Nanobody variants against LAMTOR5

The target is Ragulator complex protein LAMTOR5.

Target sequence: MEKELDKHLEETMSNHGVLGTLCADHHGMCLGAKGSVSTEAAGMVTRLSELAGQLDPSSEEDPIICVESDASTLMIKKHDDITMAIHKAKVPT

Starting nanobody, numbered sequentially along the chain: QLQLVESGGGLVQAGGSMRLSCAASRNDNIIYMGWHRQAPGKQRELVAKIFDEGTYYADSVKGRFTISRDNTKNTVYLQMNSLKVEDTAVYYCAALLRLYDYDYWGQGTQVTVSS

Co-folded model of the target and the binder:
């Protein structure tokens, strides 16, 4: 199980534009972090996901959070009590 | 438009060291550069990536390989120490530029580690 998560994070790091990735449990504990995202971000990422869910409590699906800056985007999504964050460089569309 | 040229590959004995270089043909606004490798019959895998905020290494090479770049950020290097037979592969340089929506790839350089 730990090997499968780590392999998934490694595969994510190879995806186009990805600078970093993080996975956290529902307690805000880091399950893995790579690249530009540090393990110390796990609590904050998890808390943001919880708060975002409260903005539309009638929704059946957890929201996708995008923190957009000039150079990059941090995308956060919760699924099955696991929160995933992906830090991507911004590329032209 | 952008060309990446790898050099420095060859044959080395296990436990040895080798340094790969990759030169970009021009100094565009490069977001990251990195190295991937592909062993015969296997999928290409990311080895290391370097960007302004830091570096990333695959677990299989962490502590043995070091990625760096020169002052112009046009040339990236991969220092490979404590080489293992499992490191045998074609090594490809890759880069992402801010103006383009895809990674650029070099032609590859063969690294062969003999026991």
């Amino acid at each position: 199980m730990e090997k499968e998560l780590d392999k998934h994070l490694e595969e994510t790091m190879s995806n186009h534009g990805v600078l970093g990735t993080l996975c956290a449990d529902h307690h805000g504990m880091c399950l893995g972090a790579k690249g530009s995202v540090s393990t110390e971000a796990a609590g904050m990422v998890t808390r943001l996901s919880e708060l975002a869910g409260q903005l539309d409590p009638s929704s059946e699906e957890d929201p996708i959070i995008c923190v957009e800056s000039d150079a990059s985007t941090l995308m956060i999504k919760k699924h099955d009590d696991i929160t995933m964050a992906i830090h991507k460089a911004k590329v032209p569309t | 438009q952008l060309q990446l040229v790898e050099s420095g590959g060859g044959l080395v004995q296990a436990g040895g060291s080798m340094r790969l270089s990759c030169a970009a043909s021009r100094n565009d606004n490069i977001i990251y550069m990195g190295w991937h490798r592909q062993a015969p019959g296997k999928q290409r895998e990311l080895v290391a990536k370097i960007f302004d905020e830091g570096t990333y290494y695959a677990d299989s090479v962490k502590g043995r390989f070091t990625i760096s770049r020169d002052n112009t950020k046009n040339t990236v290097y991969l220092q490979m120490n404590s080489l293992k037979v499992e490191d045998t592969a074609v090594y490809y340089c890759a880069a992402l530029l801010r103006l383009y929506d895809y990674d650029y790839w070099g032609q590859g350089t063969q690294v062969t580690v003999s026991s």

All structures and changes in binding described here are computed predictions, not measurements.

The first mutant carries Tyr32His in the binder's CDR1, and its predicted binding falls far below that of the starting design, which serves as the reference. Tyr32 donates a hydrogen bond to the backbone of target Gly17 and rests against Gly17 and Leu19. With histidine, the binder cannot be placed on the target with confidence. The shorter ring plausibly fails to reach that backbone, and the edit is dropped.

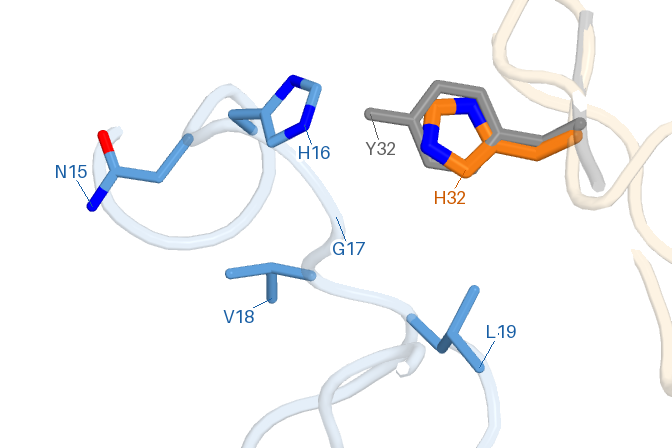
Tyr32His, with the old side chain in gray, the new one in orange and target residues Asn15 to Leu19 in blue. In every panel, a dashed line is a polar contact in that particular model; the text counts only contacts that most of the models share.

Ala58Arg modifies CDR2, and the binder's predicted affinity rises. Alanine only grazes Glu10 on a target helix, whereas arginine lies along it and forms a salt bridge. A positive charge may be especially welcome here because the neighbouring binder residue, Asp59, sits close to the like charges of target Asp6 and Glu10. This mutant becomes the reference.

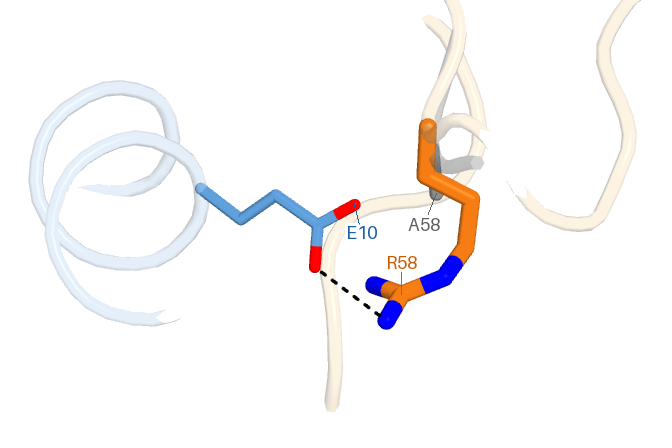
Ala58Arg beside target Glu10.

With Arg98Tyr in CDR3, the binder is expected to rank below the reference. Arg98 has only marginal contact with target Ala71, Val91 and Pro92, and tyrosine has equally marginal contact with Lys90, while binder Leu99 settles against target Pro92. These contacts do not explain the loss. Arg98 stays.

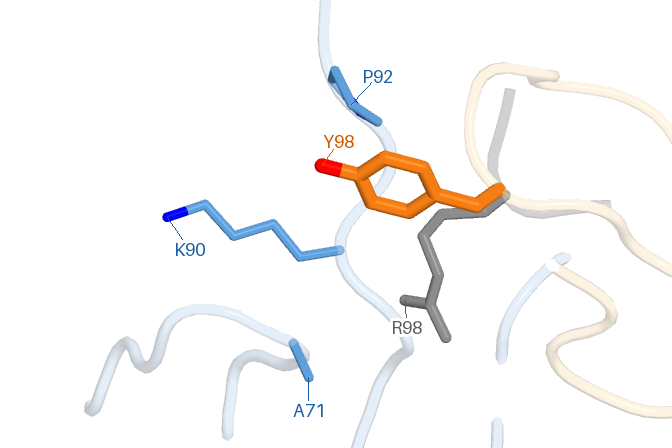
Arg98Tyr with target Ala71, Lys90 and Pro92.

The Leu96Asn mutant, also in CDR3, has a lower modelled affinity than the reference. Leucine sits against target His16 and Val91, and asparagine exchanges that packing for a hydrogen bond to His16. Elsewhere, binder Leu99 meets target Pro92 and the backbone of binder Tyr102 bonds to His16, but binder Ile31 loses its packing against target Ala89. The added polar bonds apparently do not repay the loss of a nonpolar side chain at this position, and the edit is not kept.

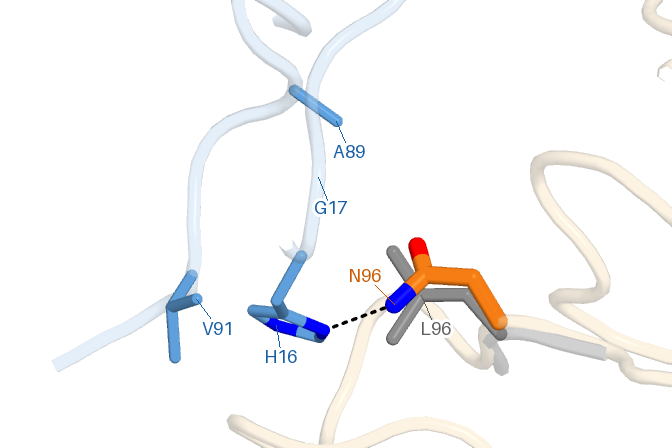
Leu96Asn among target His16, Gly17, Ala89 and Val91.

Arg98Glu gives a predicted regression from the reference. Of arginine's glancing contacts with target Ala71, Val91 and Pro92, glutamate retains only the one with Pro92. Since both tyrosine and glutamate do worse, the positive charge or an influence on the shape of CDR3 may matter, though the contacts establish neither. The reference is unchanged.

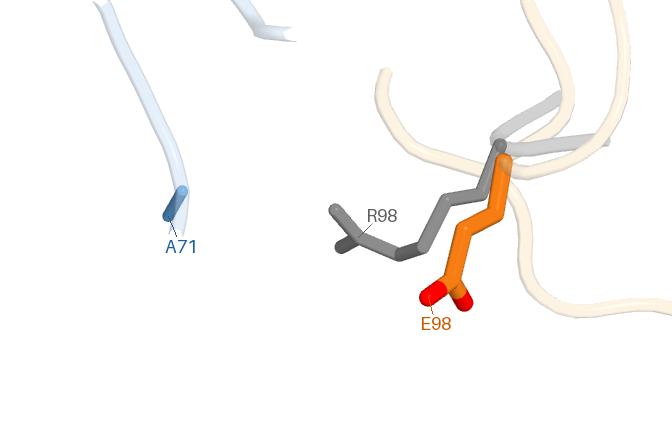
Arg98Glu near target Ala71.

Leu96Met changes the binder's CDR3, and its computed affinity rises. Methionine keeps leucine's contact with target His16 and lies against Ala89, on a strand, in place of Val91. Taken with the asparagine result, this suggests that the site prefers a nonpolar side chain, and that a flexible, unbranched one fits better than a branched one. Met96 joins Arg58 in the reference.

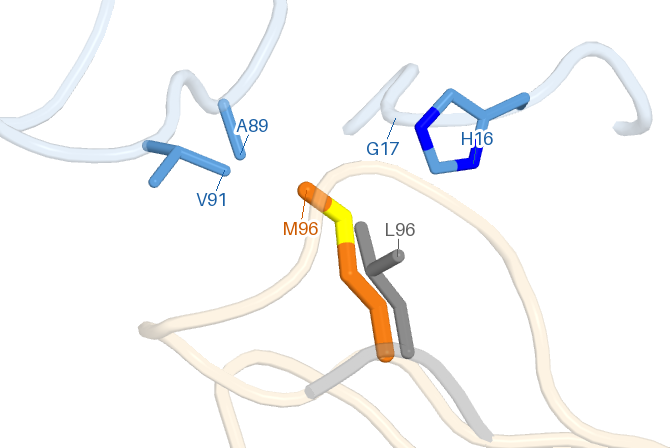
Leu96Met among target His16, Gly17, Ala89 and Val91.

With Tyr32Asp, the binder is predicted to rank far below the reference. Tyrosine's hydrogen bond to target Gly17 and its packing against Gly17 and Leu19 give way to a complex too uncertain to read contacts from. Aspartate is probably too short to make the bond, and it brings a charge to a spot beside a nonpolar leucine. Tyr32 is retained.

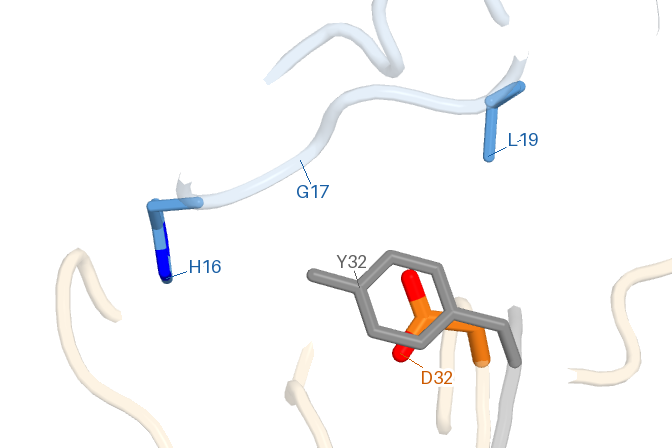
Tyr32Asp with target His16, Gly17 and Leu19.

The modelled affinity of the Asp101Leu mutant is much lower than that of the reference. In CDR3, Asp101 bonds to target His16 through both backbone and side chain, and it also touches Val91. Leucine keeps the backbone bond, cannot make the side-chain bond, and leans on Pro92 instead. Binder Met96 gains contact with target Gly17, binder Leu99 with target Pro92, and the backbone of binder Tyr100 bonds to His16. These gains seem insufficient to offset the loss of an acidic partner for the histidine, and the edit is discarded.

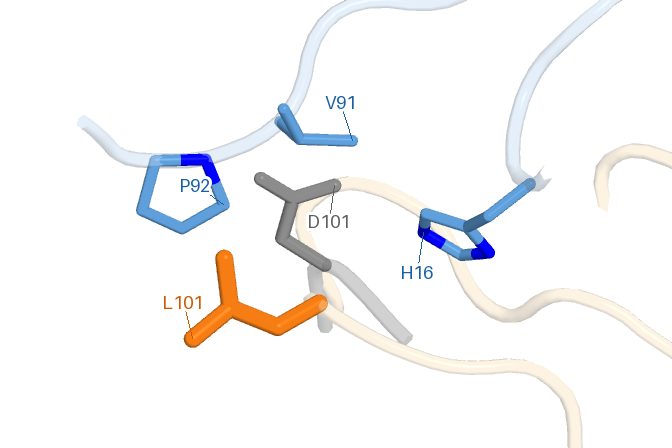
Asp101Leu with target His16, Val91 and Pro92.

Tyr32Phe produces a large predicted regression from the reference. Phenylalanine preserves the ring that lies against target Gly17 and Leu19 and lacks only the hydroxyl, yet no reliable binding arrangement emerges. This points to the hydroxyl's bond with the Gly17 backbone as an anchor that an aromatic ring alone cannot replace. The reference keeps tyrosine.

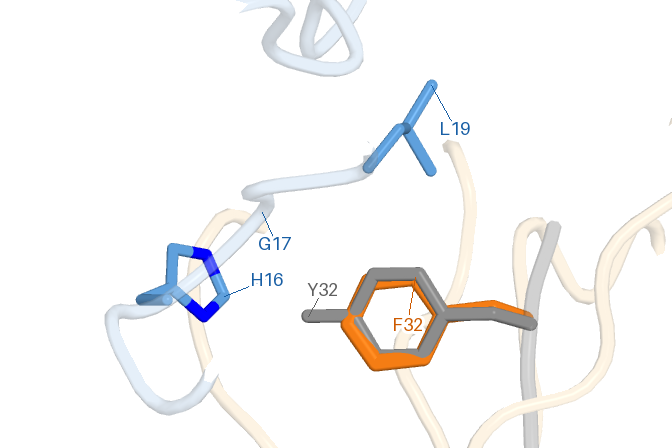
Tyr32Phe with target His16, Gly17 and Leu19.

Tyr100Glu alters CDR3, and predicted affinity goes up. Tyrosine merely brushes target Val91, whereas the glutamate residue hydrogen-bonds to His16 through its backbone. Contacts shift along the loop: binder Met96 gains target Gly17 and binder Leu99 gains target Lys90, while binder Asp101 gives up its bonds to His16 and its contact with Val91. Because the new bond comes from the main chain, the benefit may lie in a reseated loop more than in the charge itself. Glu100 is carried into the reference.

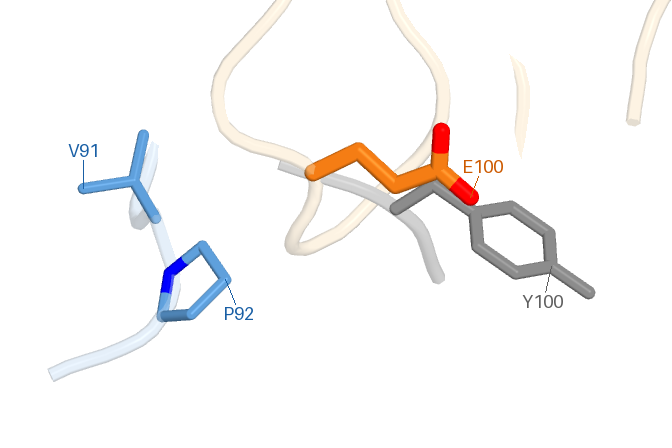
Tyr100Glu near target Val91 and Pro92.

With Phe51Met in CDR2, the binder is expected to rank alongside the reference. Phenylalanine covers target Leu19 and Ser36. Methionine covers Leu19 and Gly35, and binder Glu53 takes up the contact with Ser36. Either nonpolar side chain appears adequate against Leu19, and with nothing gained, Phe51 stays.

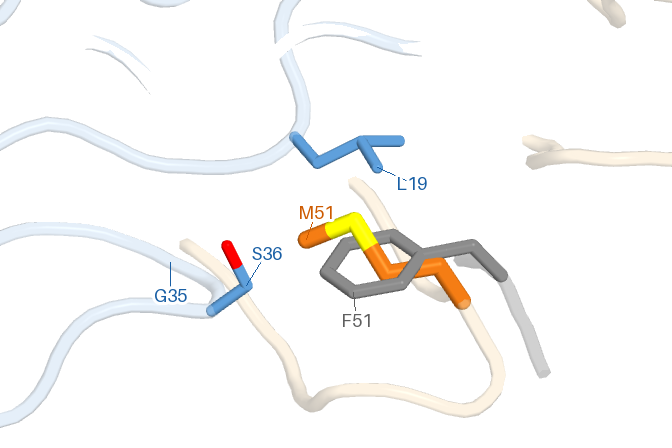
Phe51Met with target Leu19, Gly35 and Ser36.

The Tyr102Phe mutant has about the same computed affinity as the reference. This CDR3 residue bonds to target His16 through its backbone both before and after the edit, which likely explains why its hydroxyl is dispensable, unlike that of binder Tyr32. The edit is not adopted.

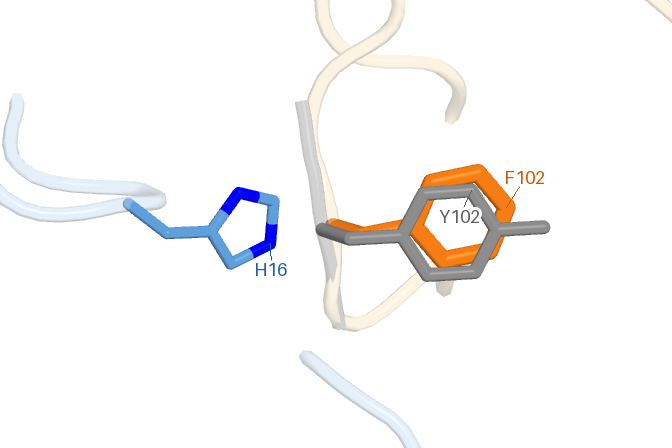
Tyr102Phe beside target His16.

Tyr32Pro brings a steep drop in predicted binding relative to the reference. Proline loses the hydrogen bond and packing at target Gly17 and only skims Leu19. The disruption extends into the binder's CDR3, where Met96 leaves target Ala89, Leu99 leaves target Lys90, and Glu100 loses its backbone bond to target His16. Tyr32 may therefore help seat the wider interface, although proline could also distort CDR1. The edit is rejected.

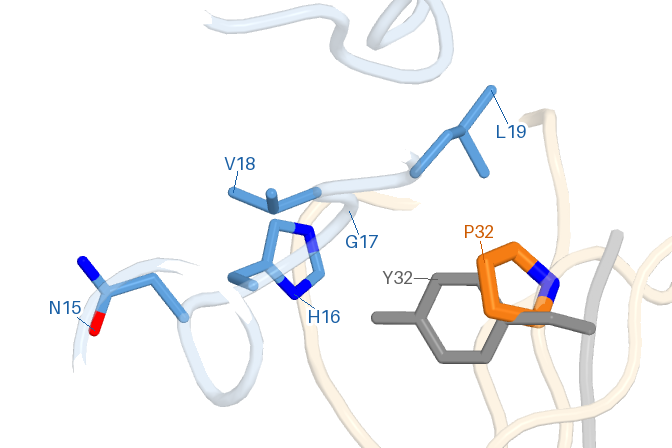
Tyr32Pro with target residues Asn15 to Leu19.

Arg58Ala restores the starting residue in CDR2, and predicted affinity holds roughly steady. The salt bridge and packing with target Glu10 disappear, leaving only faint contact. The contacts do not explain why arginine helps in the earlier design yet can be removed here; it may matter less once CDR3 carries Met96 and Glu100. The reference keeps Arg58.

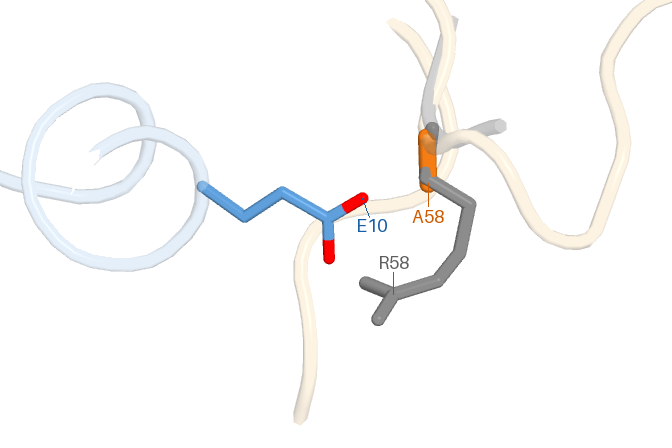
Arg58Ala beside target Glu10.

With Met96Leu, another return to a starting residue, the binder is predicted to rank far below the reference. Methionine spans target His16, Gly17 and Ala89, while leucine reaches only His16, and binder Tyr102 loses its backbone bond to that histidine. The gap between the two residues is wider than in the earlier comparison, suggesting that the loop containing Glu100 depends more heavily on methionine's fit. Met96 stays.

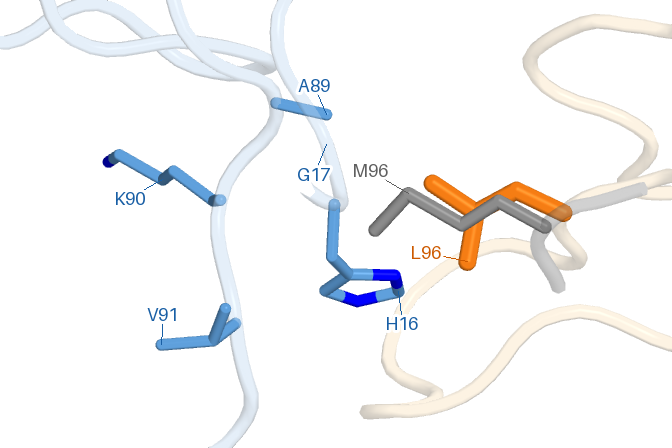
Met96Leu among target His16, Gly17, Ala89, Lys90 and Val91.

The modelled affinity of the Ile31Thr mutant is about equal to that of the reference. In CDR1, isoleucine lies at the fringe of target Leu19 and Ala89, and threonine keeps just a light touch on Ala89. Binder Met96 also loses contact with target Gly17, at no evident cost. Position 31 seems peripheral enough to accept a smaller, polar residue, and the reference is left as it is.

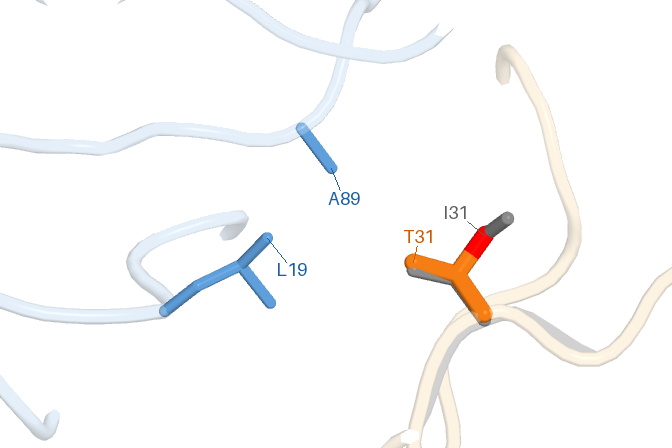
Ile31Thr with target Leu19 and Ala89.

The best design overall combines Ala58Arg, Leu96Met and Tyr100Glu. It is predicted to bind far better than the starting nanobody, and its interface is modelled with confidence.

Final sequence: QLQLVESGGGLVQAGGSMRLSCAASRNDNIIYMGWHRQAPGKQRELVAKIFDEGTYYRDSVKGRFTISRDNTKNTVYLQMNSLKVEDTAVYYCAAMLRLEDYDYWGQGTQVTVSS

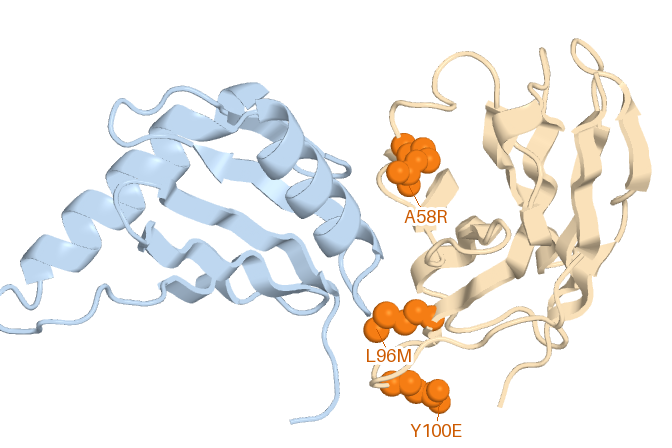
The final complex, with the target in pale blue, the binder in pale orange and the side chains changed by Ala58Arg, Leu96Met and Tyr100Glu as orange spheres.

The predictions favor a binder that grips the LAMTOR5 loop at His16 and Gly17, along with the nearby strand residues Leu19 and Ala89. Binder position 32 calls for tyrosine, with a ring for packing and a hydroxyl for the Gly17 backbone. Position 96 does best with flexible, nonpolar methionine. Target His16 is well served by hydrogen bonds from CDR3, supplied in the final design by the Asp103 side chain and the backbones of Glu100 and Tyr102, with glutamate preferred over tyrosine at 100. Binder Leu46, Lys49 and Tyr56 contact the region around target Met13, and binder Asp59 pairs with target Lys34, but their preferences are untested.

Arginine at binder position 58 complements target Glu10, though its benefit depends on the rest of the design. Methionine at 51, phenylalanine at 102 and threonine at 31 are each tolerated. The predictions argue against replacing Tyr32, even with phenylalanine, against asparagine or a return to leucine at 96, against exchanging Arg98 for tyrosine or glutamate, and against leucine at 101, at least where Asp101 bonds to target His16.